Substitutions in a nanobody against an antibiotic biosynthesis monooxygenase

Target, the antibiotic biosynthesis monooxygenase from Alphaproteobacteria: MTHTFFNIITLPEGDDTEALKAWAAVGDWMEQQPGFLGSTLYRNRRQPNTLINKGRYETEDSFMASVKNPEFQRLSQVLTDLGVERLAGLYDEIKSFGAGGN

Starting nanobody, numbered sequentially rather than by an antibody scheme: QVQLVESGGGLVQAGGSLRLSCAASGSTSGINLMGWYRQAPGKQREVVATSTRELIARYADSVKGRFTISRDNDKNTVDLQMNNLKPEDTADYYCRALELVPFGTTVPYWGQGTQVTVSS

Predicted starting complex, target first:
Amino acid sequence: MTHTFFNIITLPEGDDTEALKAWAAVGDWMEQQPGFLGSTLYRNRRQPNTLINKGRYETEDSFMASVKNPEFQRLSQVLTDLGVERLAGLYDEIKSFGAGGN
Amino acid sequence: QVQLVESGGGLVQAGGSLRLSCAASGSTSGINLMGWYRQAPGKQREVVATSTRELIARYADSVKGRFTISRDNDKNTVDLQMNNLKPEDTADYYCRALELVPFGTTVPYWGQGTQVTVSS
């Protein structure tokens, strides 16, 4: 079973250099955590302050260990102090649609 | 679970001063960032000033040197002292709090706003 997480991110208006640097620190820390399987950060083309981070963990327990870790809380507070809004969580697949191949 | 109530808006002449106040009530222990935003007619809402729980302030360039944010963590209040007001400061001013909840999610809270009108 794949354990996919999404973080829907809204950056503050204006210069987002500090916010993106703070986000990179979260990513660097998360790369070192047991069970982390990688993540990719995407920017909305029409709403450039809206980002989505998609990632995977081996197990729900490994995800929970990461997000309950005091260092994750500290890094999250840095983001929050910069005004970065986030909606994070694990997602279940409801439906998938294949590419047409006939 | 968090309510924000603003006060202190009004009409003031250019060059004058005004002090806005915001009180947070309810379940306030998770609030990290507090601040003031404004929205002038026909414009998007913009940040004016923010204060962290550690009292680190940030300001929009347009208000630096004229506005001062102050936060009292014991009273859960955030105030905005506005000096040397200009007609372009005319807007609805909104108090905002950003709460960090478990697993890295945030919850924004907004006050209902207070009108500031700066006449020339």

Every structure and every effect on binding described here comes from computation, not from experiment.

1. Q: In the nanobody, CDR2 Thr52 rests against target Asp81, and CDR3 Phe103 against target Met64, Val67 and Lys68. CDR3 Thr106 touches target Glu85 and hydrogen-bonds to the target's Arg86 backbone through both backbone and side chain. Are p.Thr52Lys, p.Phe103Trp and p.Thr106Lys together favourable or unfavourable for binding?

A: Strongly unfavourable, by prediction. No reliable pose emerges, so the starting design remains the incumbent. Larger side chains may crowd the interface, and lysine lacks threonine's hydroxyl, but no single substitution can be blamed.

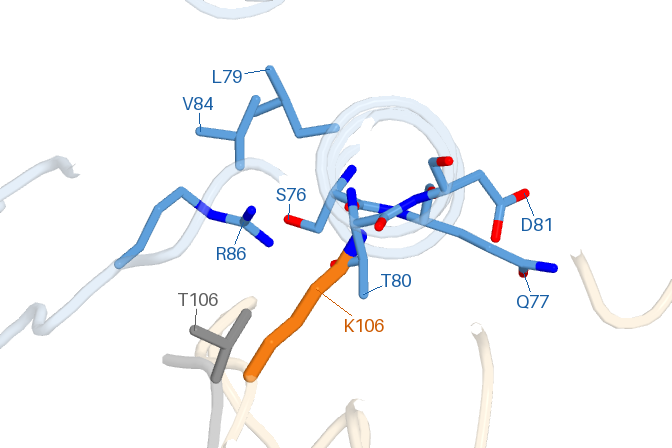
Close-up of p.Thr106Lys overlaid on the incumbent's pose near target Thr80, Val84 and Arg86, with the old side chain gray, the new one orange and target residues blue. Each close-up shows one of several predicted models, with close polar atoms joined by dashes; a bond that most other predictions lack is treated as absent in the text.

2. Q: Nanobody Arg58, in CDR2, forms a salt bridge with target Glu18, CDR3 Leu100 lies against the target's helical Ser76 and Gln77, and Thr106 bonds to target Arg86. How would p.Arg58Ile, p.Leu100Phe and p.Thr106Asn change the interaction?

A: They are predicted to weaken it greatly, leaving the complex uncertain. Isoleucine cannot form the salt bridge, and the other substitutions reshape contacting side chains; their separate effects are unknown.

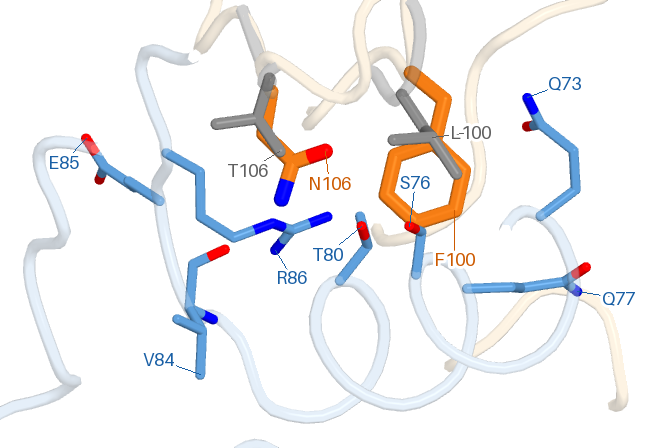
Close-up of p.Thr106Asn and p.Leu100Phe overlaid on the incumbent's pose, with target Ser76, Gln77, Glu85 and Arg86.

3. Q: CDR3 Thr105 leans on Leu87 in a target strand and hydrogen-bonds to the backbone of target Ala88. Is the p.Thr105Trp variant a stronger or weaker binder than the incumbent?

A: Much weaker in the prediction, with no dependable placement on the target. The bulky indole probably cannot sit where a small polar side chain reaches the strand's backbone.

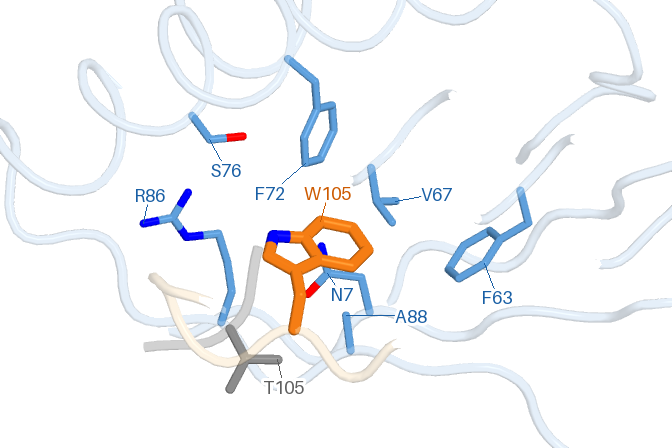
Close-up of p.Thr105Trp with target Phe72, Arg86 and Ala88.

4. Q: CDR3 Leu98 covers target Thr80, Gly83 and Glu85, where a helix leads through a loop into the strand. Is p.Leu98Ala favourable or unfavourable?

A: It is computed to be very unfavourable, and the pose becomes unreliable. Alanine's methyl group is probably too short to cover this junction, suggesting that leucine's nonpolar bulk helps seat CDR3.

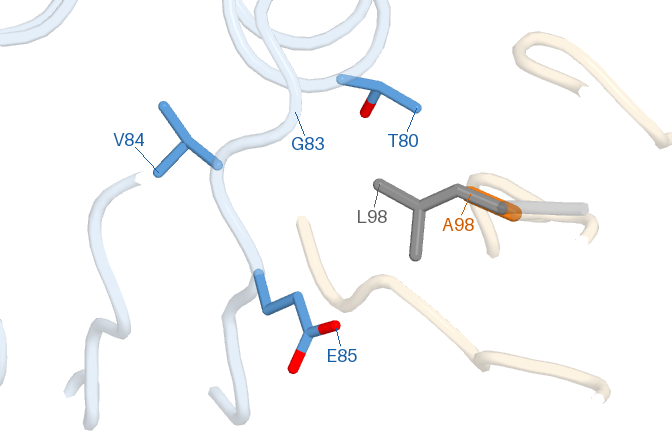
Close-up of p.Leu98Ala with target Thr80, Gly83, Val84 and Glu85.

5. Q: CDR3 Gly104 uses its backbone to hydrogen-bond with target Arg86. How would p.Gly104His affect the interaction?

A: It is expected to weaken it. His104 keeps the backbone bond, touches target Phe72, Ser76 and Arg86, and hydrogen-bonds to Ser76. However, nanobody Leu98 loses target Thr80, and Leu100 loses target Ser76. The added ring seems to make its own contacts by displacing the rest of the loop.

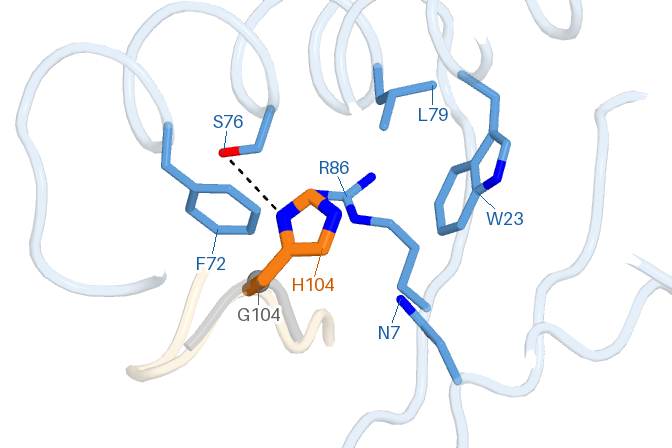
Close-up of p.Gly104His with target Phe72, Ser76 and Arg86.

6. Q: Nanobody Thr52 touches target Asp81, Arg58 pairs with target Glu18, and Phe103 lies on target Met64, Val67 and Lys68. Do p.Thr52His, p.Arg58Ala and p.Phe103Leu make a stronger or weaker binder?

A: A far weaker one is predicted, without a trustworthy pose. The lost positive charge, the lost phenyl ring or crowding by histidine could each contribute.

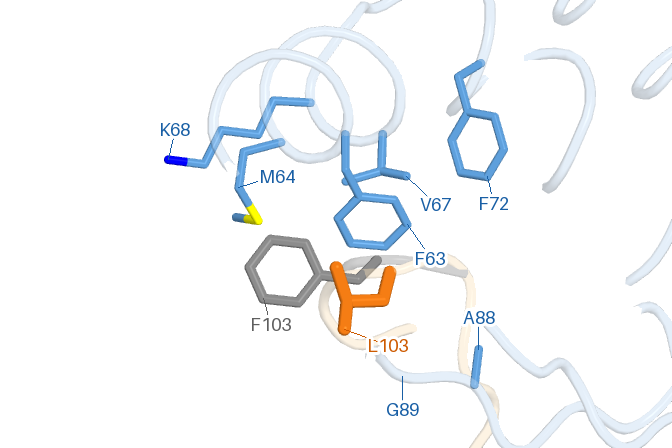
Close-up of p.Phe103Leu with target Met64, Val67, Lys68 and Phe72.

7. Q: Nanobody Arg58 is the salt-bridge partner of target Glu18. Is p.Arg58Trp, on its own, favourable or unfavourable?

A: Markedly unfavourable in the model, which finds no convincing pose. Tryptophan is large but uncharged and cannot form the ion pair. This suggests that the charge matters, consistent with the isoleucine and alanine combinations, although the ring's shape may also cost something.

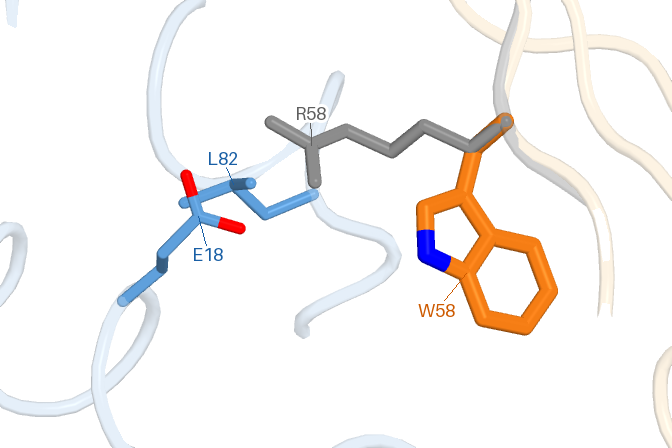
Close-up of p.Arg58Trp overlaid on the incumbent's pose, with target Glu18 and Leu82.

8. Q: In CDR3, Leu98 spans target Thr80, Gly83 and Glu85, Thr105 meets target Leu87 and Ala88, and Pro108 only grazes target Glu85. How would p.Leu98Met, p.Thr105Ile and p.Pro108Ala change the interaction?

A: They would weaken it sharply, according to the prediction, and no firm pose remains. Isoleucine has no hydroxyl to offer the target backbone, and methionine is more flexible than leucine. Either could matter, as could the alanine.

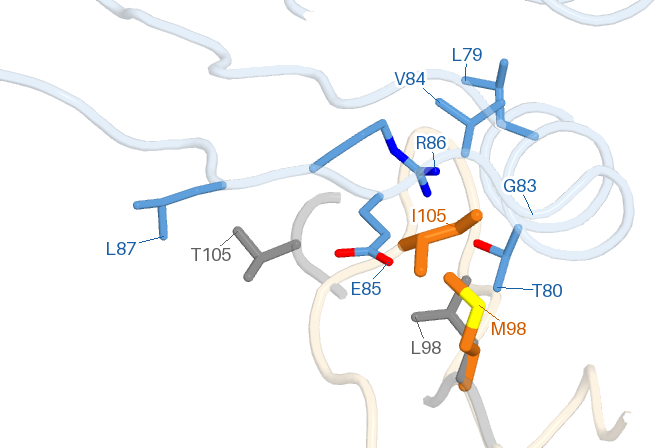
Close-up of p.Thr105Ile and p.Leu98Met overlaid on the incumbent's pose, with target Thr80, Gly83, Glu85 and Leu87.

9. Q: Nanobody Pro108, late in CDR3, has only glancing contact with target Glu85. Is the p.Pro108Ser variant a stronger or weaker binder than the incumbent?

A: It is predicted to be stronger and becomes the incumbent. Ser108 still just brushes target Glu85, and nanobody Leu98 stops resting on that residue, so contacts do not explain the gain. Removing proline's backbone restraint may let the loop settle better.

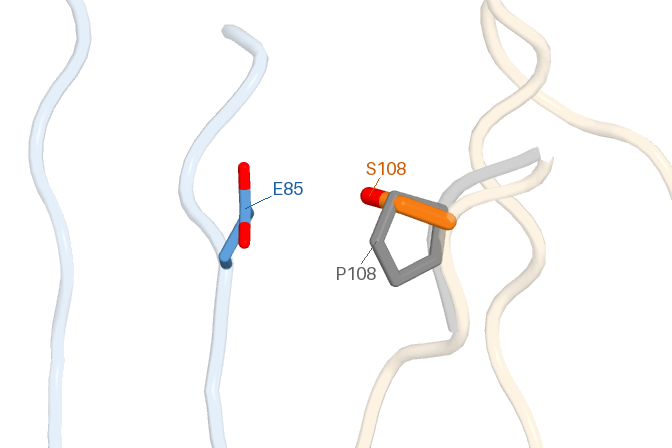
Close-up of p.Pro108Ser with target Glu85.

10. Q: Nanobody Thr105 sits against target Leu87 and bonds to the backbone of target Ala88. Is p.Thr105Tyr favourable or unfavourable?

A: The prediction is heavily unfavourable, with no credible pose. Tyrosine has a hydroxyl, but at the far end of a ring, probably too distant to replace threonine's. As with tryptophan, aromatic bulk seems to fit poorly.

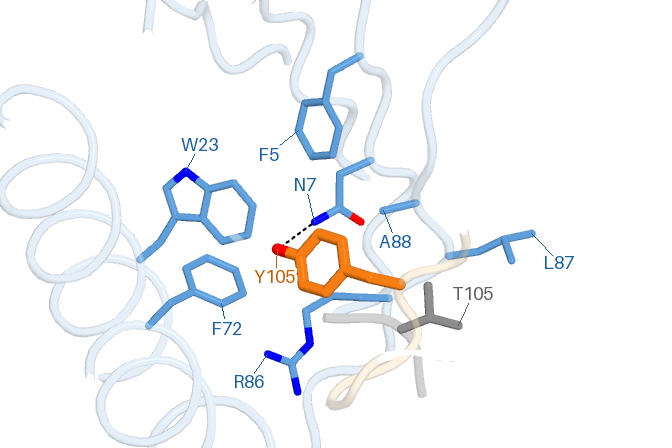
Close-up of p.Thr105Tyr with target Phe72, Arg86, Leu87 and Ala88.

11. Q: The incumbent retains Thr105, with its contacts to target Leu87 and Ala88. How would p.Thr105Asn change the interaction?

A: It is modelled as strengthening it, and Asn105 joins Ser108 in the incumbent. Asparagine preserves the Leu87 contact and the hydrogen bond to the Ala88 backbone, and now also nestles against Ala88. Its compact amide appears to suit the target strand, offering polar atoms without aromatic bulk.

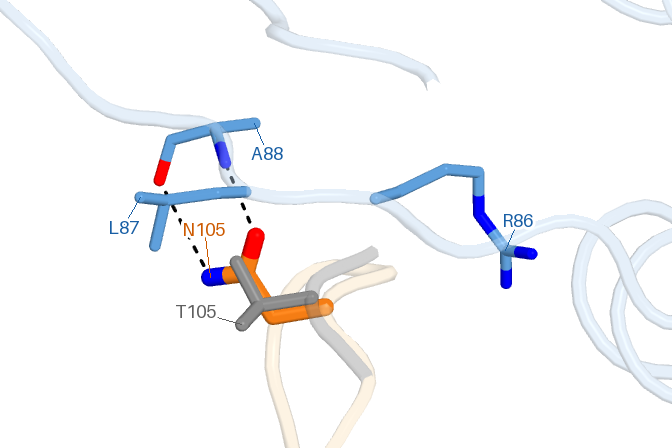
Close-up of p.Thr105Asn with target Arg86, Leu87 and Ala88.

12. Q: CDR3 Val101 makes no lasting contact with the target. Is the p.Val101Ile variant a stronger or weaker binder?

A: Neither; predicted binding is about on par, and the incumbent keeps valine. Ile101 makes no lasting contact either, so its extra carbon presumably has little to act on.

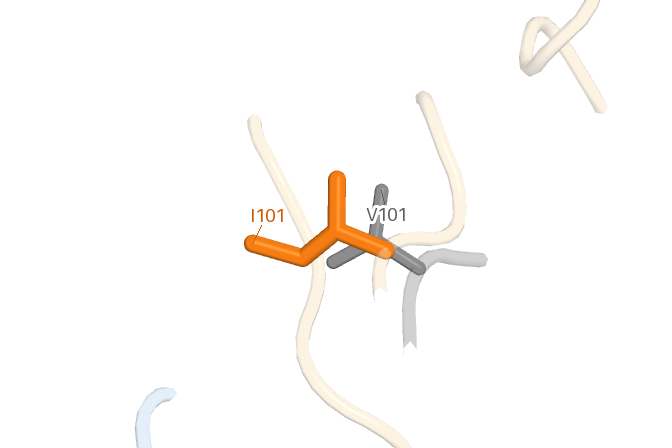
Close-up of p.Val101Ile, with no target residue near enough to draw.

13. Q: CDR1 Gly30 has no consistent partner on the target. Is p.Gly30Ser favourable or unfavourable?

A: Neither; it looks neutral in the prediction and is not adopted in this round. Ser30 also stays off the interface, where a small polar side chain is apparently easy to accommodate.

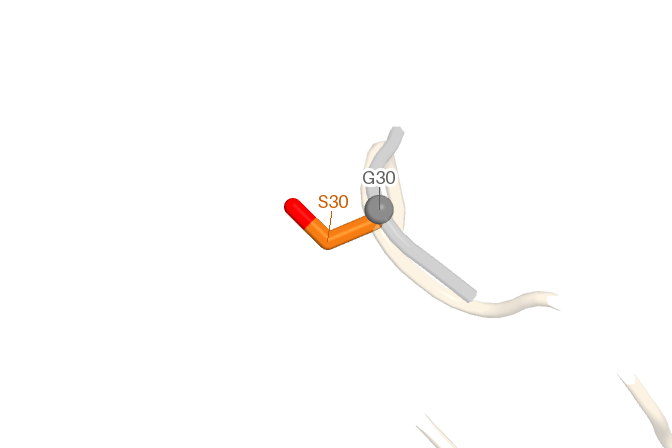
Close-up of p.Gly30Ser, with no target residue within drawing range.

14. Q: In the incumbent's CDR3, Leu100 lies along target Ser76, Gln77 and Thr80, while Val101 and Val107 have no regular target contact. How would p.Leu100Asp, p.Val101Gly and p.Val107Glu change the interaction?

A: They are expected to weaken it greatly. Asp100 touches and hydrogen-bonds to target Thr80 and forms a salt bridge with target Arg86, but no longer covers Ser76 or Gln77. Gly101 and Glu107 remain without steady partners. The new polar bonds may not repay the lost packing and the cost of shedding water from a charge, though either valine substitution could also unsettle the loop.

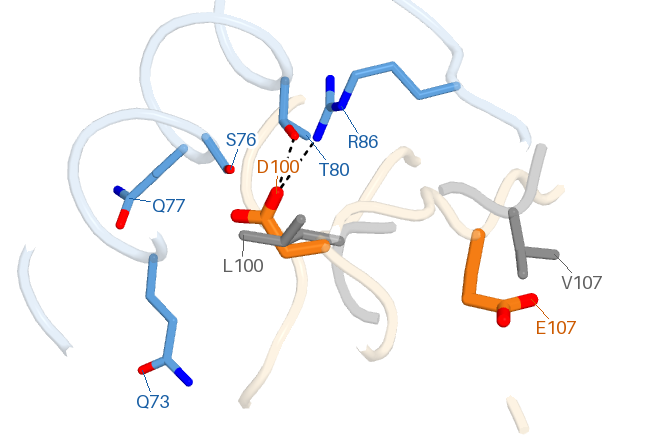
Close-up of p.Leu100Asp and p.Val107Glu with target Ser76, Gln77, Thr80 and Arg86.

15. Q: Nanobody Asn105 fits against target Leu87 and Ala88 and bonds to the latter's backbone. Is the p.Asn105Gly variant stronger or weaker than the incumbent?

A: Weaker, by prediction. Gly105 gives up those contacts and merely skims target Arg86. Nanobody Phe103 leaves target Lys68 and gains target Phe63, Ala88 and Gly89. Nanobody Arg96 loses its salt bridge to target Glu85, while nanobody Glu54 is no longer close to the like-charged target Asp81. These shifts suggest that the side chain at 105 helps hold the whole pose.

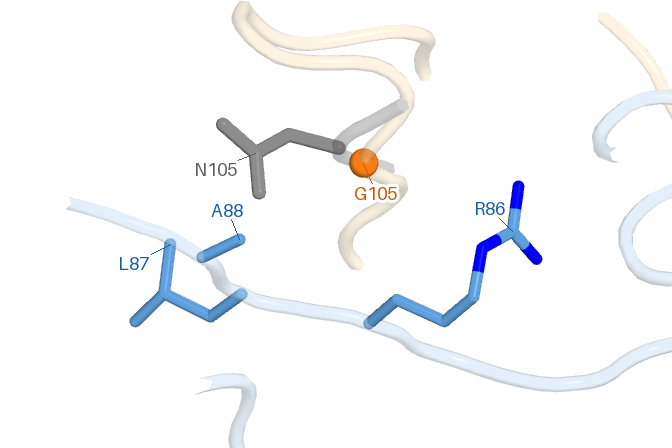
Close-up of p.Asn105Gly with target Arg86, Leu87 and Ala88.

16. Q: CDR1 Leu33 presses against Asp81 in the target helix. Is p.Leu33Ile favourable or unfavourable?

A: It is computed to be unfavourable, so leucine stays. Ile33 touches the same target residue, leaving the loss unexplained by contacts. Branching closer to the backbone may fit this position less well.

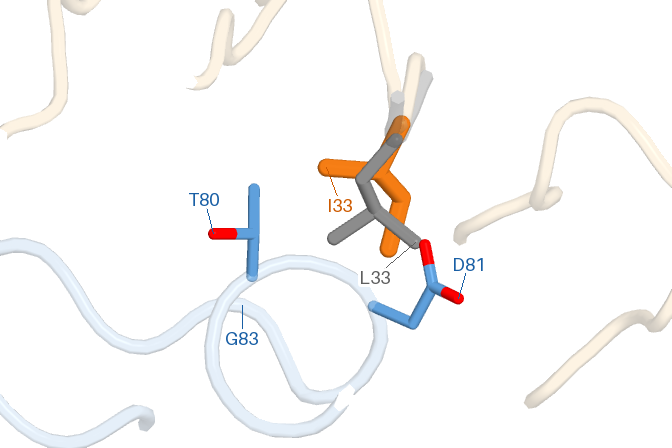
Close-up of p.Leu33Ile with target Thr80, Asp81 and Gly83.

17. Q: Nanobody Gly30 and CDR3 Pro102 have no steady target partners, and CDR3 Glu99 only brushes target Thr80. How would p.Gly30Ser, p.Glu99Leu and p.Pro102Ala change the interaction?

A: They are predicted to strengthen it, and all pass into the incumbent. Leu99 still only brushes Thr80, and Ser30 and Ala102 remain out of contact, so the effect is probably indirect. Since p.Gly30Ser alone looks neutral, removing a negative charge near an acidic target surface or freeing the CDR3 backbone may help, but neither is tested separately.

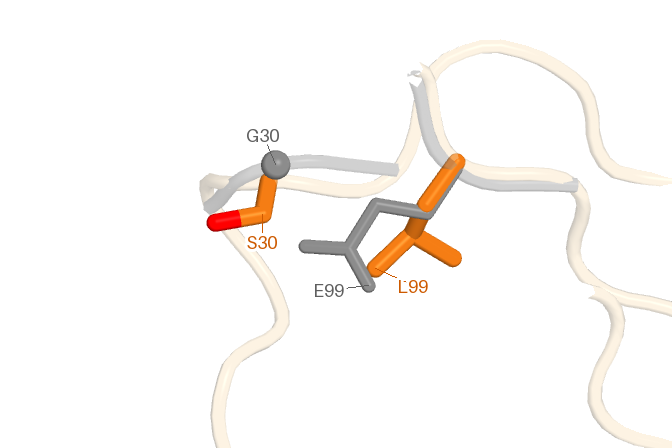
Close-up of p.Glu99Leu and p.Gly30Ser, with no target residue close enough to show.

18. Q: Nanobody Leu98 covers target Thr80 and Gly83, Leu99 grazes Thr80, and Thr106 touches target Glu85 while bonding to the target's Arg86 backbone. Do p.Leu98Asn, p.Leu99Asn and p.Thr106Glu give a stronger or weaker binder?

A: A much weaker one in the prediction, with no secure pose; the incumbent stands. The asparagines remove nonpolar surface, while glutamate discards threonine's hydroxyl and could repel target Glu85. Their shares of the loss cannot be separated.

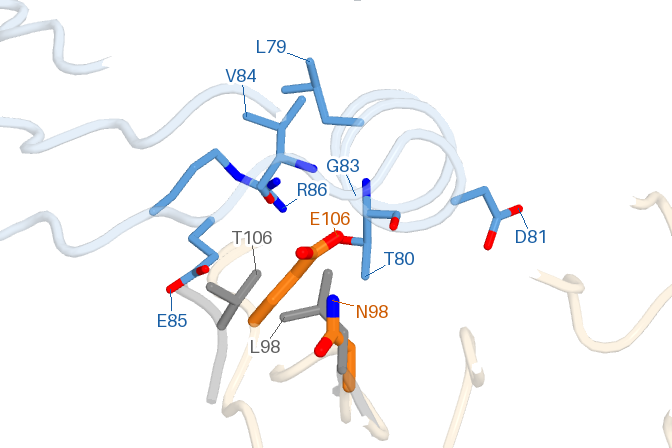
Close-up of p.Thr106Glu and p.Leu98Asn overlaid on the incumbent's pose, with target Thr80, Gly83, Glu85 and Arg86.

The best design overall is the round 17 variant, carrying p.Gly30Ser, p.Glu99Leu, p.Pro102Ala, p.Thr105Asn and p.Pro108Ser. Its interface is modelled with confidence, and its predicted binding is far better than that of the start.

Its sequence is: QVQLVESGGGLVQAGGSLRLSCAASGSTSSINLMGWYRQAPGKQREVVATSTRELIARYADSVKGRFTISRDNDKNTVDLQMNNLKPEDTADYYCRALLLVAFGNTVSYWGQGTQVTVSS

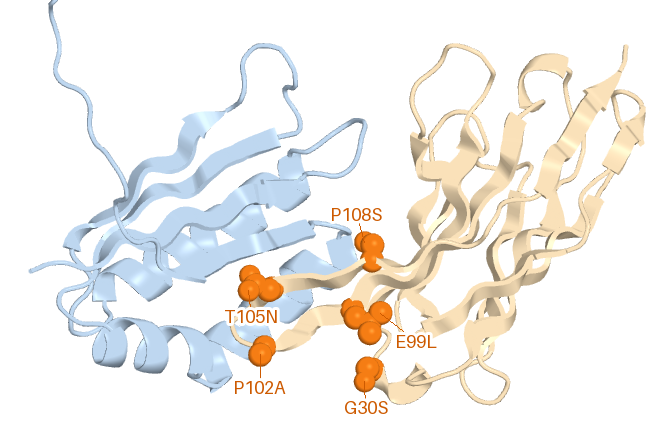
The whole final complex, with the target pale blue, the nanobody pale orange and side chains that differ from the start as orange spheres.

The predictions favour a CDR3 that follows the target strand from Glu85 to Ala88 with compact residues. Nanobody Gly104 and Thr106 bond to target Arg86, while position 105 does best with asparagine, a modest polar side chain that reaches the target's Ala88 backbone. Thr106 is replaced only in combinations, all with poor predicted outcomes, so keeping it is prudent rather than proven.

Beside the strand, the favoured design offers nonpolar surface: Leu98 over target Thr80 and Gly83, Leu100 along target Ser76, Gln77 and Thr80, and Phe103 on target Met64, Val67 and Lys68. Of these, only Leu98 is tested alone. Nanobody Asn32 touches target Thr80, Leu33 and Thr52 meet target Asp81, and the positive Arg58 and Arg96 pair with target Glu18 and Glu85.

The predictions argue against aromatic rings or glycine at 105, histidine at 104, shrinking Leu98, isoleucine at 33 and giving up Arg58. They also leave room for gains at CDR3 positions that scarcely meet the target, such as serine at 108, whereas new contacts that displace established ones can lower predicted binding.